Design review of a minibinder against a Pediococcus DUF3168 protein

An arginine on a strand, charged at its tip and hydrophobic along its stem, is the most distinctive residue of this site on the DUF3168 domain-containing protein from Pediococcus. All structures and effects described here come from computational prediction of the interface, and none is measured.

Target sequence: MIDLTNYLPPDEDLIVSARRALMALTENVITTNDDNNVEFPQIIVGVQNDIDQPDFKNANQMRYTLKVDIYVDLDEAFIGMRMRRVVEKLLTKLQLERYASRYVPGSLSSPTLEDNSTSRPLWHGVILLDYLLIFMKEEEI

Starting binder, 66 residues: MESISFKSEDFQSVIKLFFRIQNDRDVNFEFELFYDDDSGEFILELEPSSASSDIIERLREFLESR

A model of the two together, with the target as the first chain:
């Protein structure tokens, strides 16, 4: 039987480590969107893409794109813009728990997205950046 | 110049060093990563792409600062 409670995959280490680092900005850092969570500022952390870059015979090299969403009330948009800059600084220095990681220079993108929610005007900022991780090829699961 | 090696039983320690070396823009290396069954260690071998003594010394200082 595979023991899932003691397994820390690379993408989960990235998400959990990023969440921990970003809690310096707000208590409301989540990894799963929850429509009932209406507390702002809110930060959502997830892995958007994972691309296999097979440069090694005995190990996997993966390029992960971390996505961070920042929501604040629209009338406090300047707070959101400041939070985004701090997030960028924290994430380019991010250290993981189990895995070595390398921020990919030039991968940082920080768009502001239109939020067409009809119930609450929000400012929505996004940070995207990539990390390389290298880890042993798993035998079989 | 001779290759310079780093060895560890912990794969992620070797990768952490590899990434740290890659972040140094002034240093270009050819590298080989393998597992030595006899010692039970992962081995990162580095070959500087130039024979410059300055590059070799920086690499030694980096490895010793670990």
């Amino acid at each position: 039987m595979i023991d899932l409670t003691n397994y820390l995959p690379p993408d989960e280490d990235l998400i959990v480590s990023a969440r921990r680092a970003l809690m310096a900005l707000t208590e409301n850092v989540i990894t799963t969107n929850d429509d009932n969570n209406v507390e702002f500022p809110q930060i959502i952390v997830g892995v958007q893409n994972d691309i296999d870059q097979p440069d090694f015979k005995n190990a996997n090299q993966m390029r992960y794109t971390l996505k961070v969403d920042i929501y604040v009330d629209l009338d406090e948009a300047f707070i959101g813009m400041r939070m985004r800059r701090v997030v960028e600084k924290l994430l380019t220095k991010l250290q993981l728990e189990r895995y070595a990681s390398r921020y990919v220079p030039g991968s940082l993108s920080s768009p502001t997205l239109e939020d067409n929610s009809t119930s609450r005007p929000l400012w929505h900022g996004v940070i995207l950046l990539d990390y390389l991780l290298i880890f042993m090829k798993e035998e079989e699961i | 110049m001779e290759s310079i090696s780093f060895k560890s039983e912990d794969f992620q320690s070797v990768i952490k060093l590899f990434f740290r070396i890659q972040n140094d823009r002034d240093v270009n290396f050819e590298f080989e990563l393998f597992y030595d069954d006899d010692s039970g260690e992962f081995i990162l071998e580095l070959e500087p792409s130039s024979a410059s003594s300055d590059i070799i010394e920086r690499l030694r200082e980096f490895l010793e600062s670990r």

The binder's first helix lays Phe11, Ile15, Phe18 and Phe19 around target Ile134, while its Gln22 and Asn23 meet target Arg102. From the binder's strands, Phe31 reaches target Phe56 and Phe42 reaches target Met136. Each round makes its swaps on the running best, which begins as this design.

Round 1. F11Q/Q12E/K16Y/F31E is flagged as sharply down in predicted affinity. Before the swaps, binder Phe11 sits against target Ala59, Ile134, Phe135 and Met136, and binder Gln12 hydrogen-bonds to the backbone of target Ala100 and Ile134. The variant cannot be placed reliably. Making two contacting rings polar probably costs hydrophobic burial, although no single swap can be blamed.

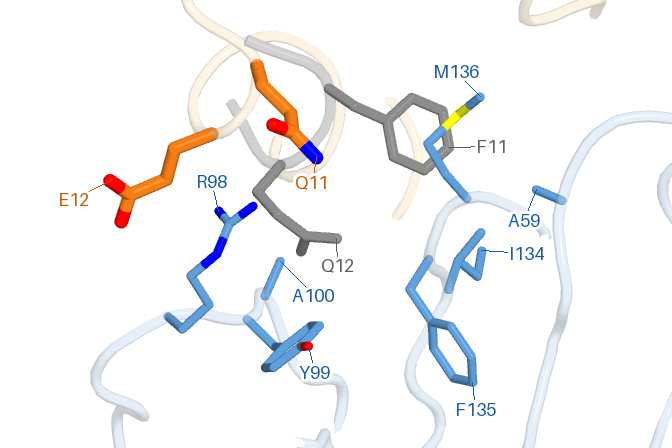
Binder swaps Q12E and F11Q on the earlier pose near target Ala59, Tyr99, Ile134 and Met136, with old side chains gray, new ones orange and target residues blue. The close-ups each come from a single predicted structure, whose polar contacts are dashed; some don't hold up in repeat predictions, and the text doesn't count them.

Round 2. I15F/N23Q is classed by the prediction as strongly affinity-reducing. Binder Ile15 rests on target Ala100 and Ile134, and binder Asn23 hydrogen-bonds to target Arg102. Both replacements keep the general chemistry but add size, and no dependable pose emerges. The old contacts alone do not explain the loss.

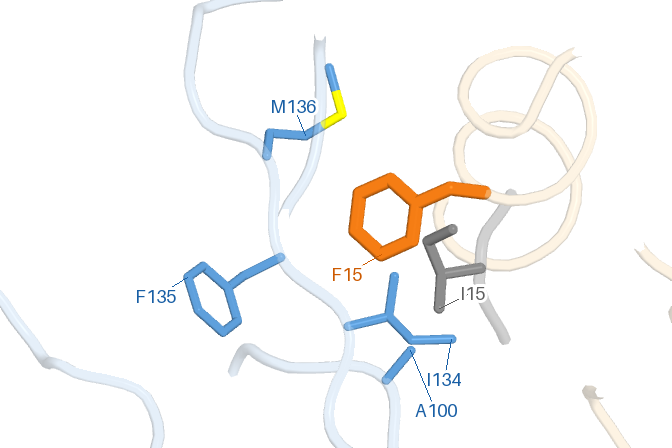
Binder swap I15F beside target Ala100, Ile134, Phe135 and Met136.

Round 3. F11V/F19E/N23D/F31W leaves predicted affinity diminished versus the running best. Binder Phe19 normally covers target Ala100 through Arg102 and Leu132 through Ile134. The variant's placement is uncertain. Acids might seem suited to the nearby arginine, but burying a carboxylate on this largely nonpolar patch may cost more than the attraction returns.

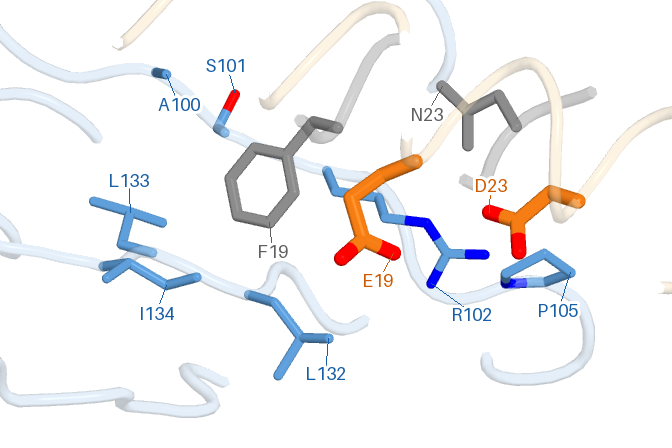
Binder swaps F19E and N23D on the earlier pose, near target Arg102, Pro105 and Ile134.

Round 4. Q12I/F31S sends computed affinity down. Isoleucine cannot form the side-chain hydrogen bonds of binder Gln12, and serine offers target Phe56 little of the surface that binder Phe31 provides. Either loss could matter, and there is no trustworthy pose to inspect.

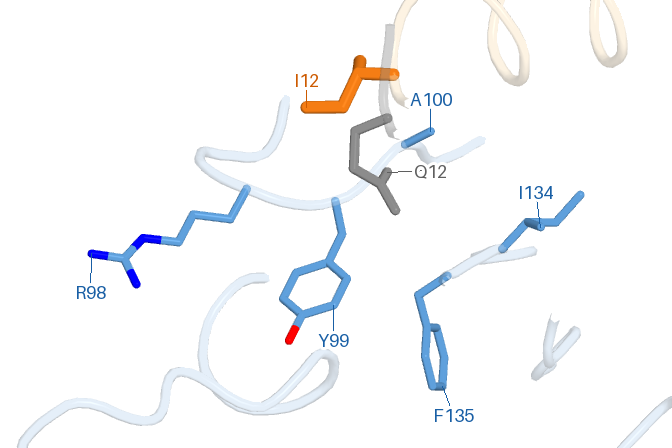
Binder swap Q12I beside target Tyr99, Ala100 and Ile134.

Round 5. Q12V/F19D is modelled as strongly affinity-reducing. The binder gives up both the amide that engages the target backbone and the ring spanning target Ala100 and Ile134. Its new contacts are unresolved, but a short, charged aspartate is probably a poor substitute for that ring.

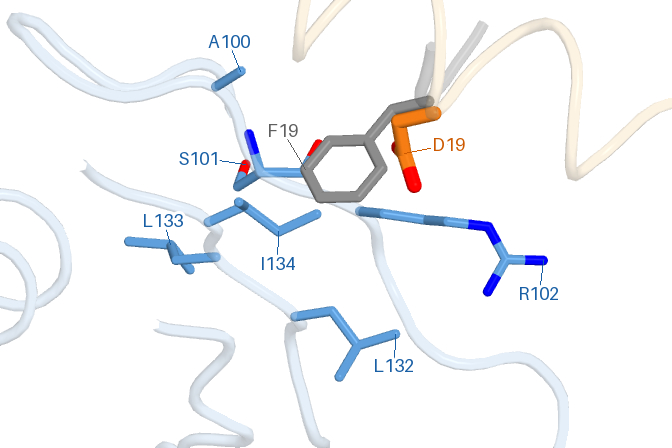
Binder swap F19D on the earlier pose, near target Ala100, Arg102 and Ile134.

Round 6. With F42D, expected affinity is diminished. Binder Phe42, on the third strand, leans on target Met136, and the aspartate variant finds no convincing placement. This lone swap suggests that the methionine needs a nonpolar partner, in keeping with the way thioethers often pack against aromatic rings.

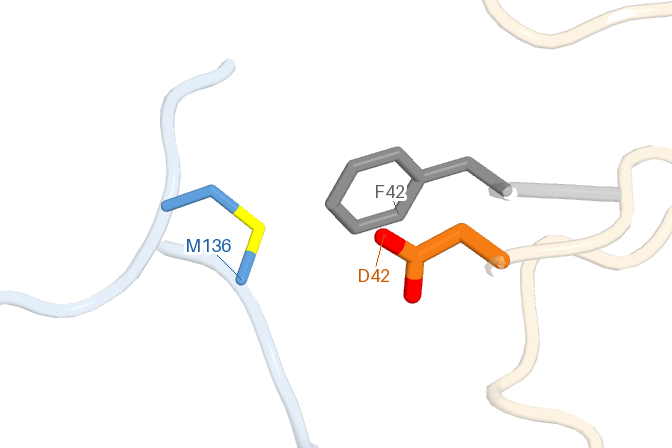
Binder swap F42D beside target Met136.

Round 7. Q12L registers a drop in predicted affinity. Binder Gln12 touches target Tyr99 and bonds to the backbone of target Ala100 and Ile134, whereas the leucine variant has no settled pose. In the starting arrangement, those hydrogen bonds appear to be worth more than extra hydrophobic surface.

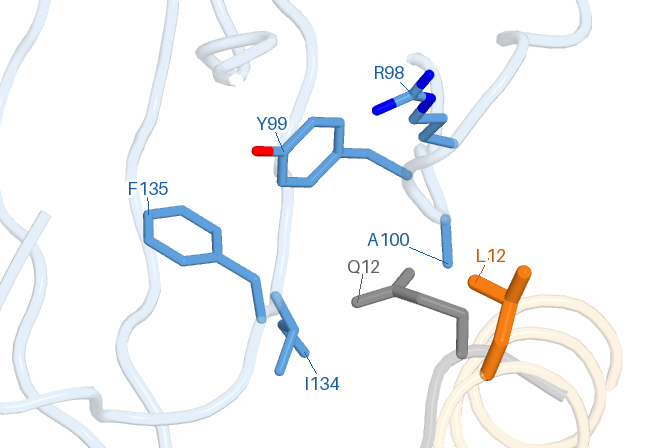
Binder swap Q12L beside target Arg98, Tyr99, Ala100 and Ile134.

Round 8. D10N/K16D/F19P/F31I is computed to be strongly affinity-reducing. Binder Asp10 has no lasting target contact and Lys16 only grazes target Ala100, but the other two swaps remove packing rings. Proline also lacks the backbone NH needed within a helix, so it may distort the main binding element. The variant is not placed with confidence.

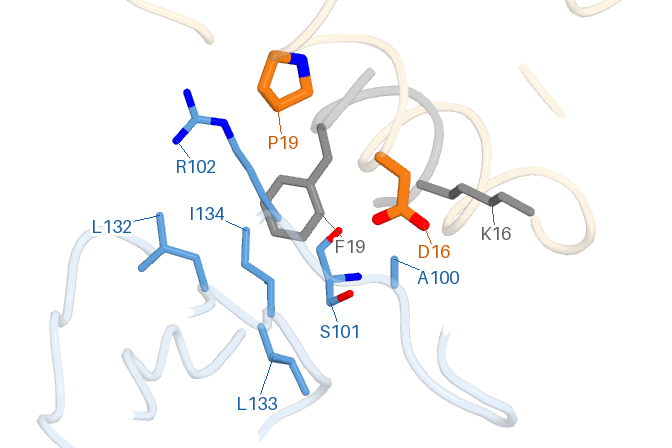
Binder swaps F19P and K16D on the earlier pose, near target Ala100, Arg102 and Ile134.

Round 9. F19Q leaves modelled affinity greatly diminished. The broad contact of binder Phe19 across the target's strands gives way to an uncertain pose. Glutamine is uncharged and comfortable in a helix, so the likeliest cause is the loss of the large hydrophobic ring. The starting design remains the running best.

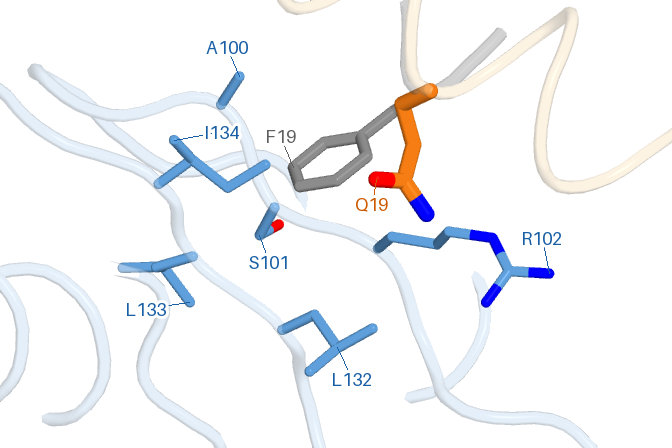
Binder swap F19Q on the earlier pose, near target Ala100, Arg102, Leu132 and Ile134.

Round 10. K16R/N23Q/N28Y/F29I is flagged as up in predicted affinity, and all four swaps are carried forward. Where lysine only brushed target Ala100, binder Arg16 lies against it and hydrogen-bonds to the backbone of target Leu96 and Tyr99. Binder position 23 moves its hydrogen bond from target Arg102 to Gln95. Two previously unengaged binder loop positions join in: Tyr28 rests on target Arg102 and Pro105, and the backbone of Ile29 bonds to that arginine. The pose also shifts, so binder Gln12 trades its old contacts for a bond to the backbone of target Arg98. The credit belongs to the set as a whole.

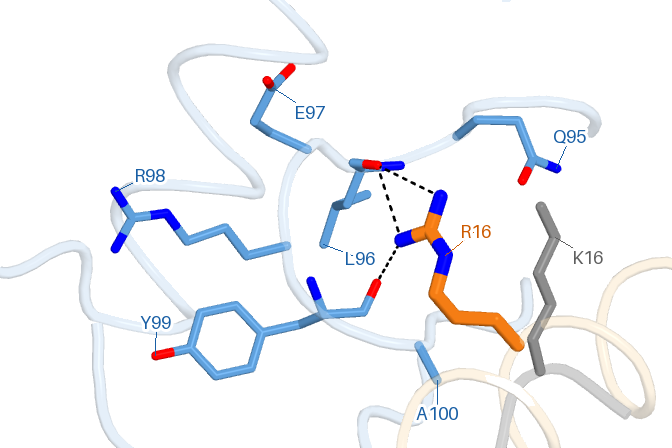
Binder swap K16R beside the target loop from Gln95 to Ala100.

Round 11. R16K/Q22F is classed as strongly affinity-reducing in the prediction. It removes the guanidinium with which binder Arg16 holds the target loop and the amide with which binder Gln22 bonds to target Arg102. No reliable pose remains, and either loss of polar contact could contribute.

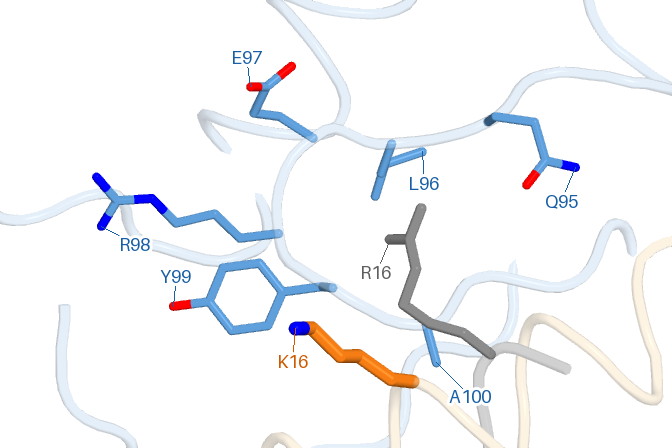
Binder swap R16K on the earlier pose, near target Leu96, Tyr99 and Ala100.

Round 12. With F11L/I15M/R16K/L63V, computed affinity falls below the running best. Binder Leu11 keeps only target Met136 from the pocket that phenylalanine fills, and binder position 15 moves from target Ala100 to Ile134. Binder Lys16 bonds to the backbone of target Glu97 in place of Leu96 and Tyr99, while binder position 63 stays off the interface. The underfilled pocket is a plausible cause, though not an isolated one.

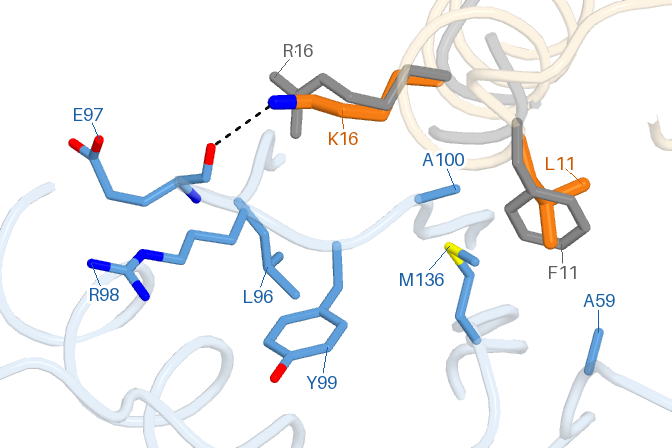
Binder swaps R16K and F11L beside target Ala59, Glu97, Tyr99 and Met136.

Round 13. Q12L/I15F sends predicted affinity sharply up, and the pair joins the running best. Binder Leu12 exchanges a hydrogen bond to the target backbone for packing along target Arg98, Tyr99 and Ala100. Binder Phe15 reaches target Ile134, where isoleucine touched Ala100. Leucine lost alone in round 7, and phenylalanine lost alongside N23Q in round 2. The shifted pose may explain the reversal, since binder Gln12 has already lost its original bonds, but the two swaps may also depend on each other.

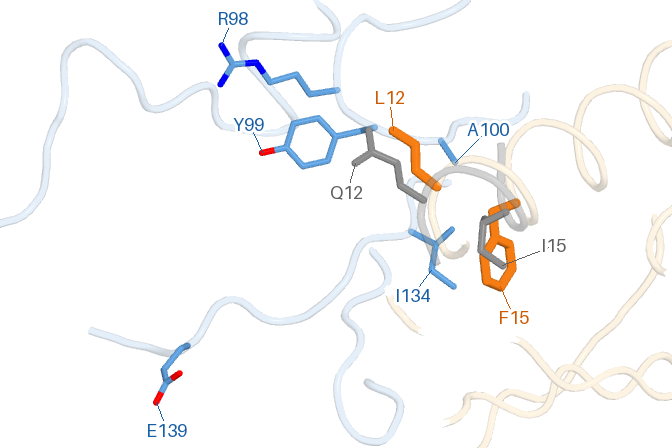
Binder swaps Q12L and I15F beside target Arg98, Tyr99, Ala100 and Ile134.

Round 14. R16Y/Q23F is modelled as affinity-reducing. Like the arginine it replaces, binder Tyr16 bonds to the backbone of target Leu96 and Glu97, and it adds packing on target Gln95 and Tyr99. Binder Phe23 settles on target Thr92 and Lys93, which glutamine only skims. These apparently richer contacts do not account for the decline.

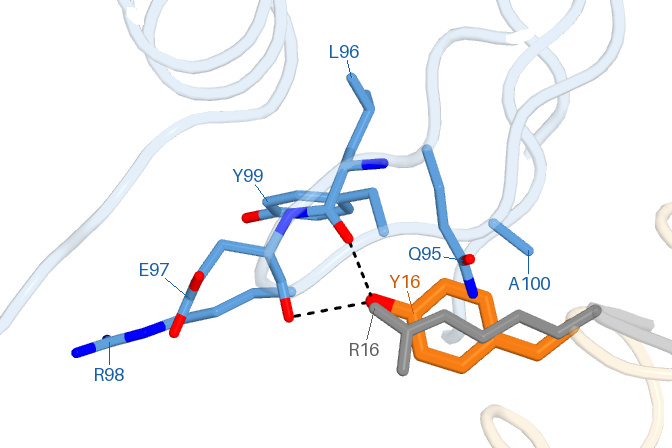
Binder swap R16Y beside target Gln95, Leu96, Glu97 and Tyr99.

Round 15. F42R leaves expected affinity far below the running best. Binder Phe42 lies against target Asn58 and Met136, while arginine keeps the methionine contact and hydrogen-bonds to the asparagine's backbone. The binder backbone bond to target Arg102 also slips from Ile29 to Val27. With both charges now disfavored at binder position 42, a neutral ring seems the better fit.

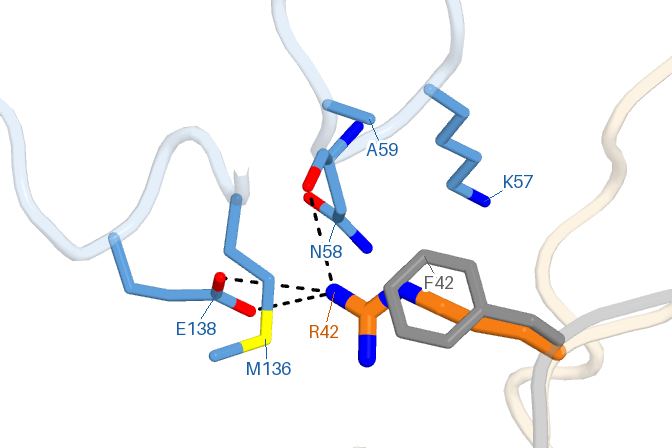
Binder swap F42R beside target Lys57, Asn58 and Met136.

Round 16. E32M reads flat in predicted affinity and is not carried forward. Glutamate and methionine alike make only glancing contact with target Phe56 from the binder's second strand, which probably explains why removing the charge matters so little.

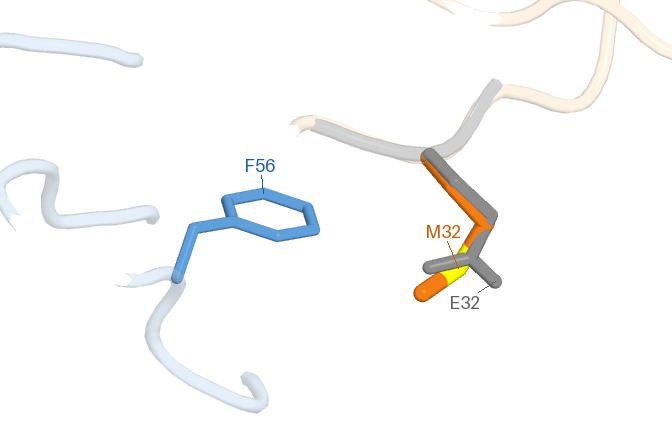
Binder swap E32M beside target Phe56.

Round 17. Q22E is computed to be affinity-enhancing and enters the running best. The hydrogen bond from binder Gln22 to target Arg102 becomes a salt bridge. Glutamate has nearly the same shape and reach as glutamine, so the gain most likely comes from adding a complementary charge to an existing contact.

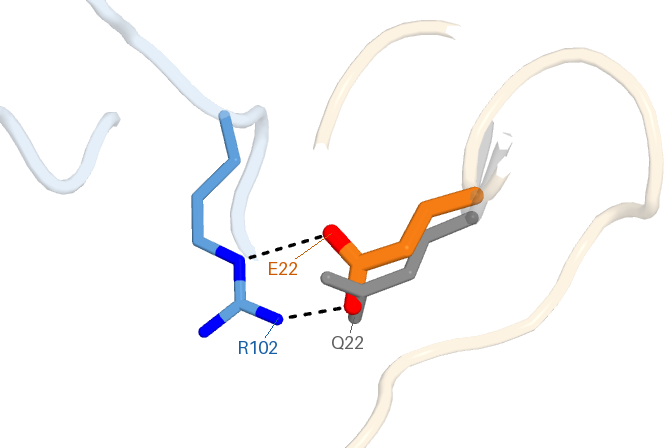
Binder swap Q22E beside target Arg102.

Round 18. With F19H/E22Q, modelled affinity is greatly diminished. The binder loses its salt bridge to target Arg102, and a smaller, more polar ring replaces the one covering target Ala100 through Arg102 and Ile134. Placement becomes doubtful. Undoing round 17 presumably explains part of the drop, and its size suggests that histidine is also a poor stand-in for phenylalanine.

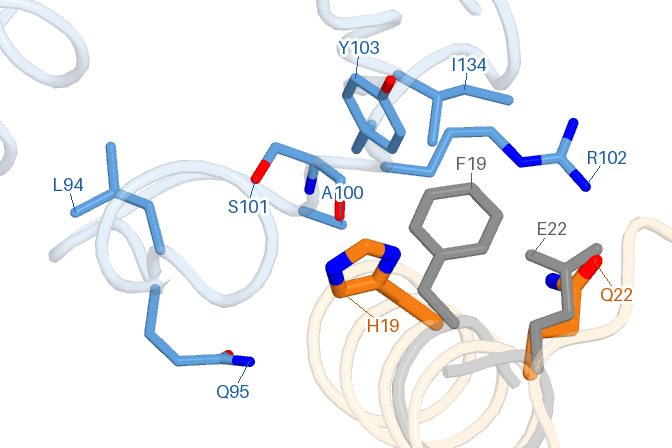
Binder swaps F19H and E22Q on the earlier pose, near target Ala100, Arg102 and Ile134.

Round 19. I29W/L33V is flagged as sharply down in predicted affinity. Binder Ile29 bonds through its backbone to target Arg102, and binder Leu33 touches target Phe56. Tryptophan might disturb the binder loop and valine might fall short of the ring, but without a credible pose both ideas are tentative.

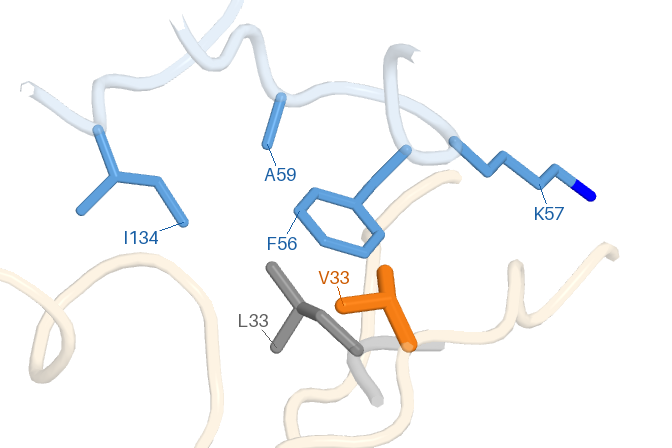
Binder swap L33V on the earlier pose, near target Phe56, Lys57 and Ala59.

The overall best is the design from round 17, carrying Q12L/I15F/K16R/Q22E/N23Q/N28Y/F29I. Its interface is modelled with confidence, and its predicted affinity is far above that of the start.

Final sequence: MESISFKSEDFLSVFRLFFRIEQDRDVYIEFELFYDDDSGEFILELEPSSASSDIIERLREFLESR

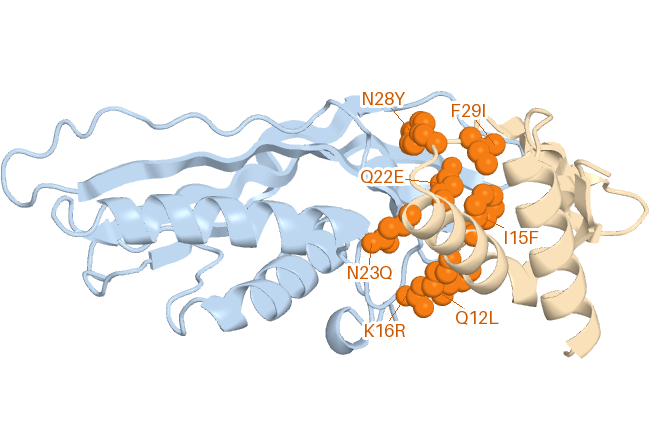
The whole final complex, with the target pale blue, the binder pale orange and side chains that differ from the start as orange spheres.

The predictions favor a binder helix with a large hydrophobic face. Its Phe11, Phe15 and Phe19 gather around target Ile134, and its Leu12 lies along target Arg98 through Ala100. The choices at binder positions 12 and 15 are supported only as a pair in the shifted pose. On the binder's strands, Phe31 and Leu33 give target Phe56 nonpolar partners, and Phe42 does the same for target Met136.

Around this core, the favored binder has Arg16 donating hydrogen bonds to the backbone of target Leu96 and Glu97. It also meets each part of target Arg102's chemistry, with an acid at position 22, aromatic packing from Tyr28 and a backbone hydrogen bond from Ile29.

The predictions argue most clearly against polar residues at binder position 19 and charges at 42. Combinations that shrink binder Phe11, replace Arg16, or pair a bulkier residue at 29 with a smaller one at 33 also fare worse. Added contacts do not guarantee better predicted binding, and swaps rejected in one pose can be worth revisiting once the pose changes.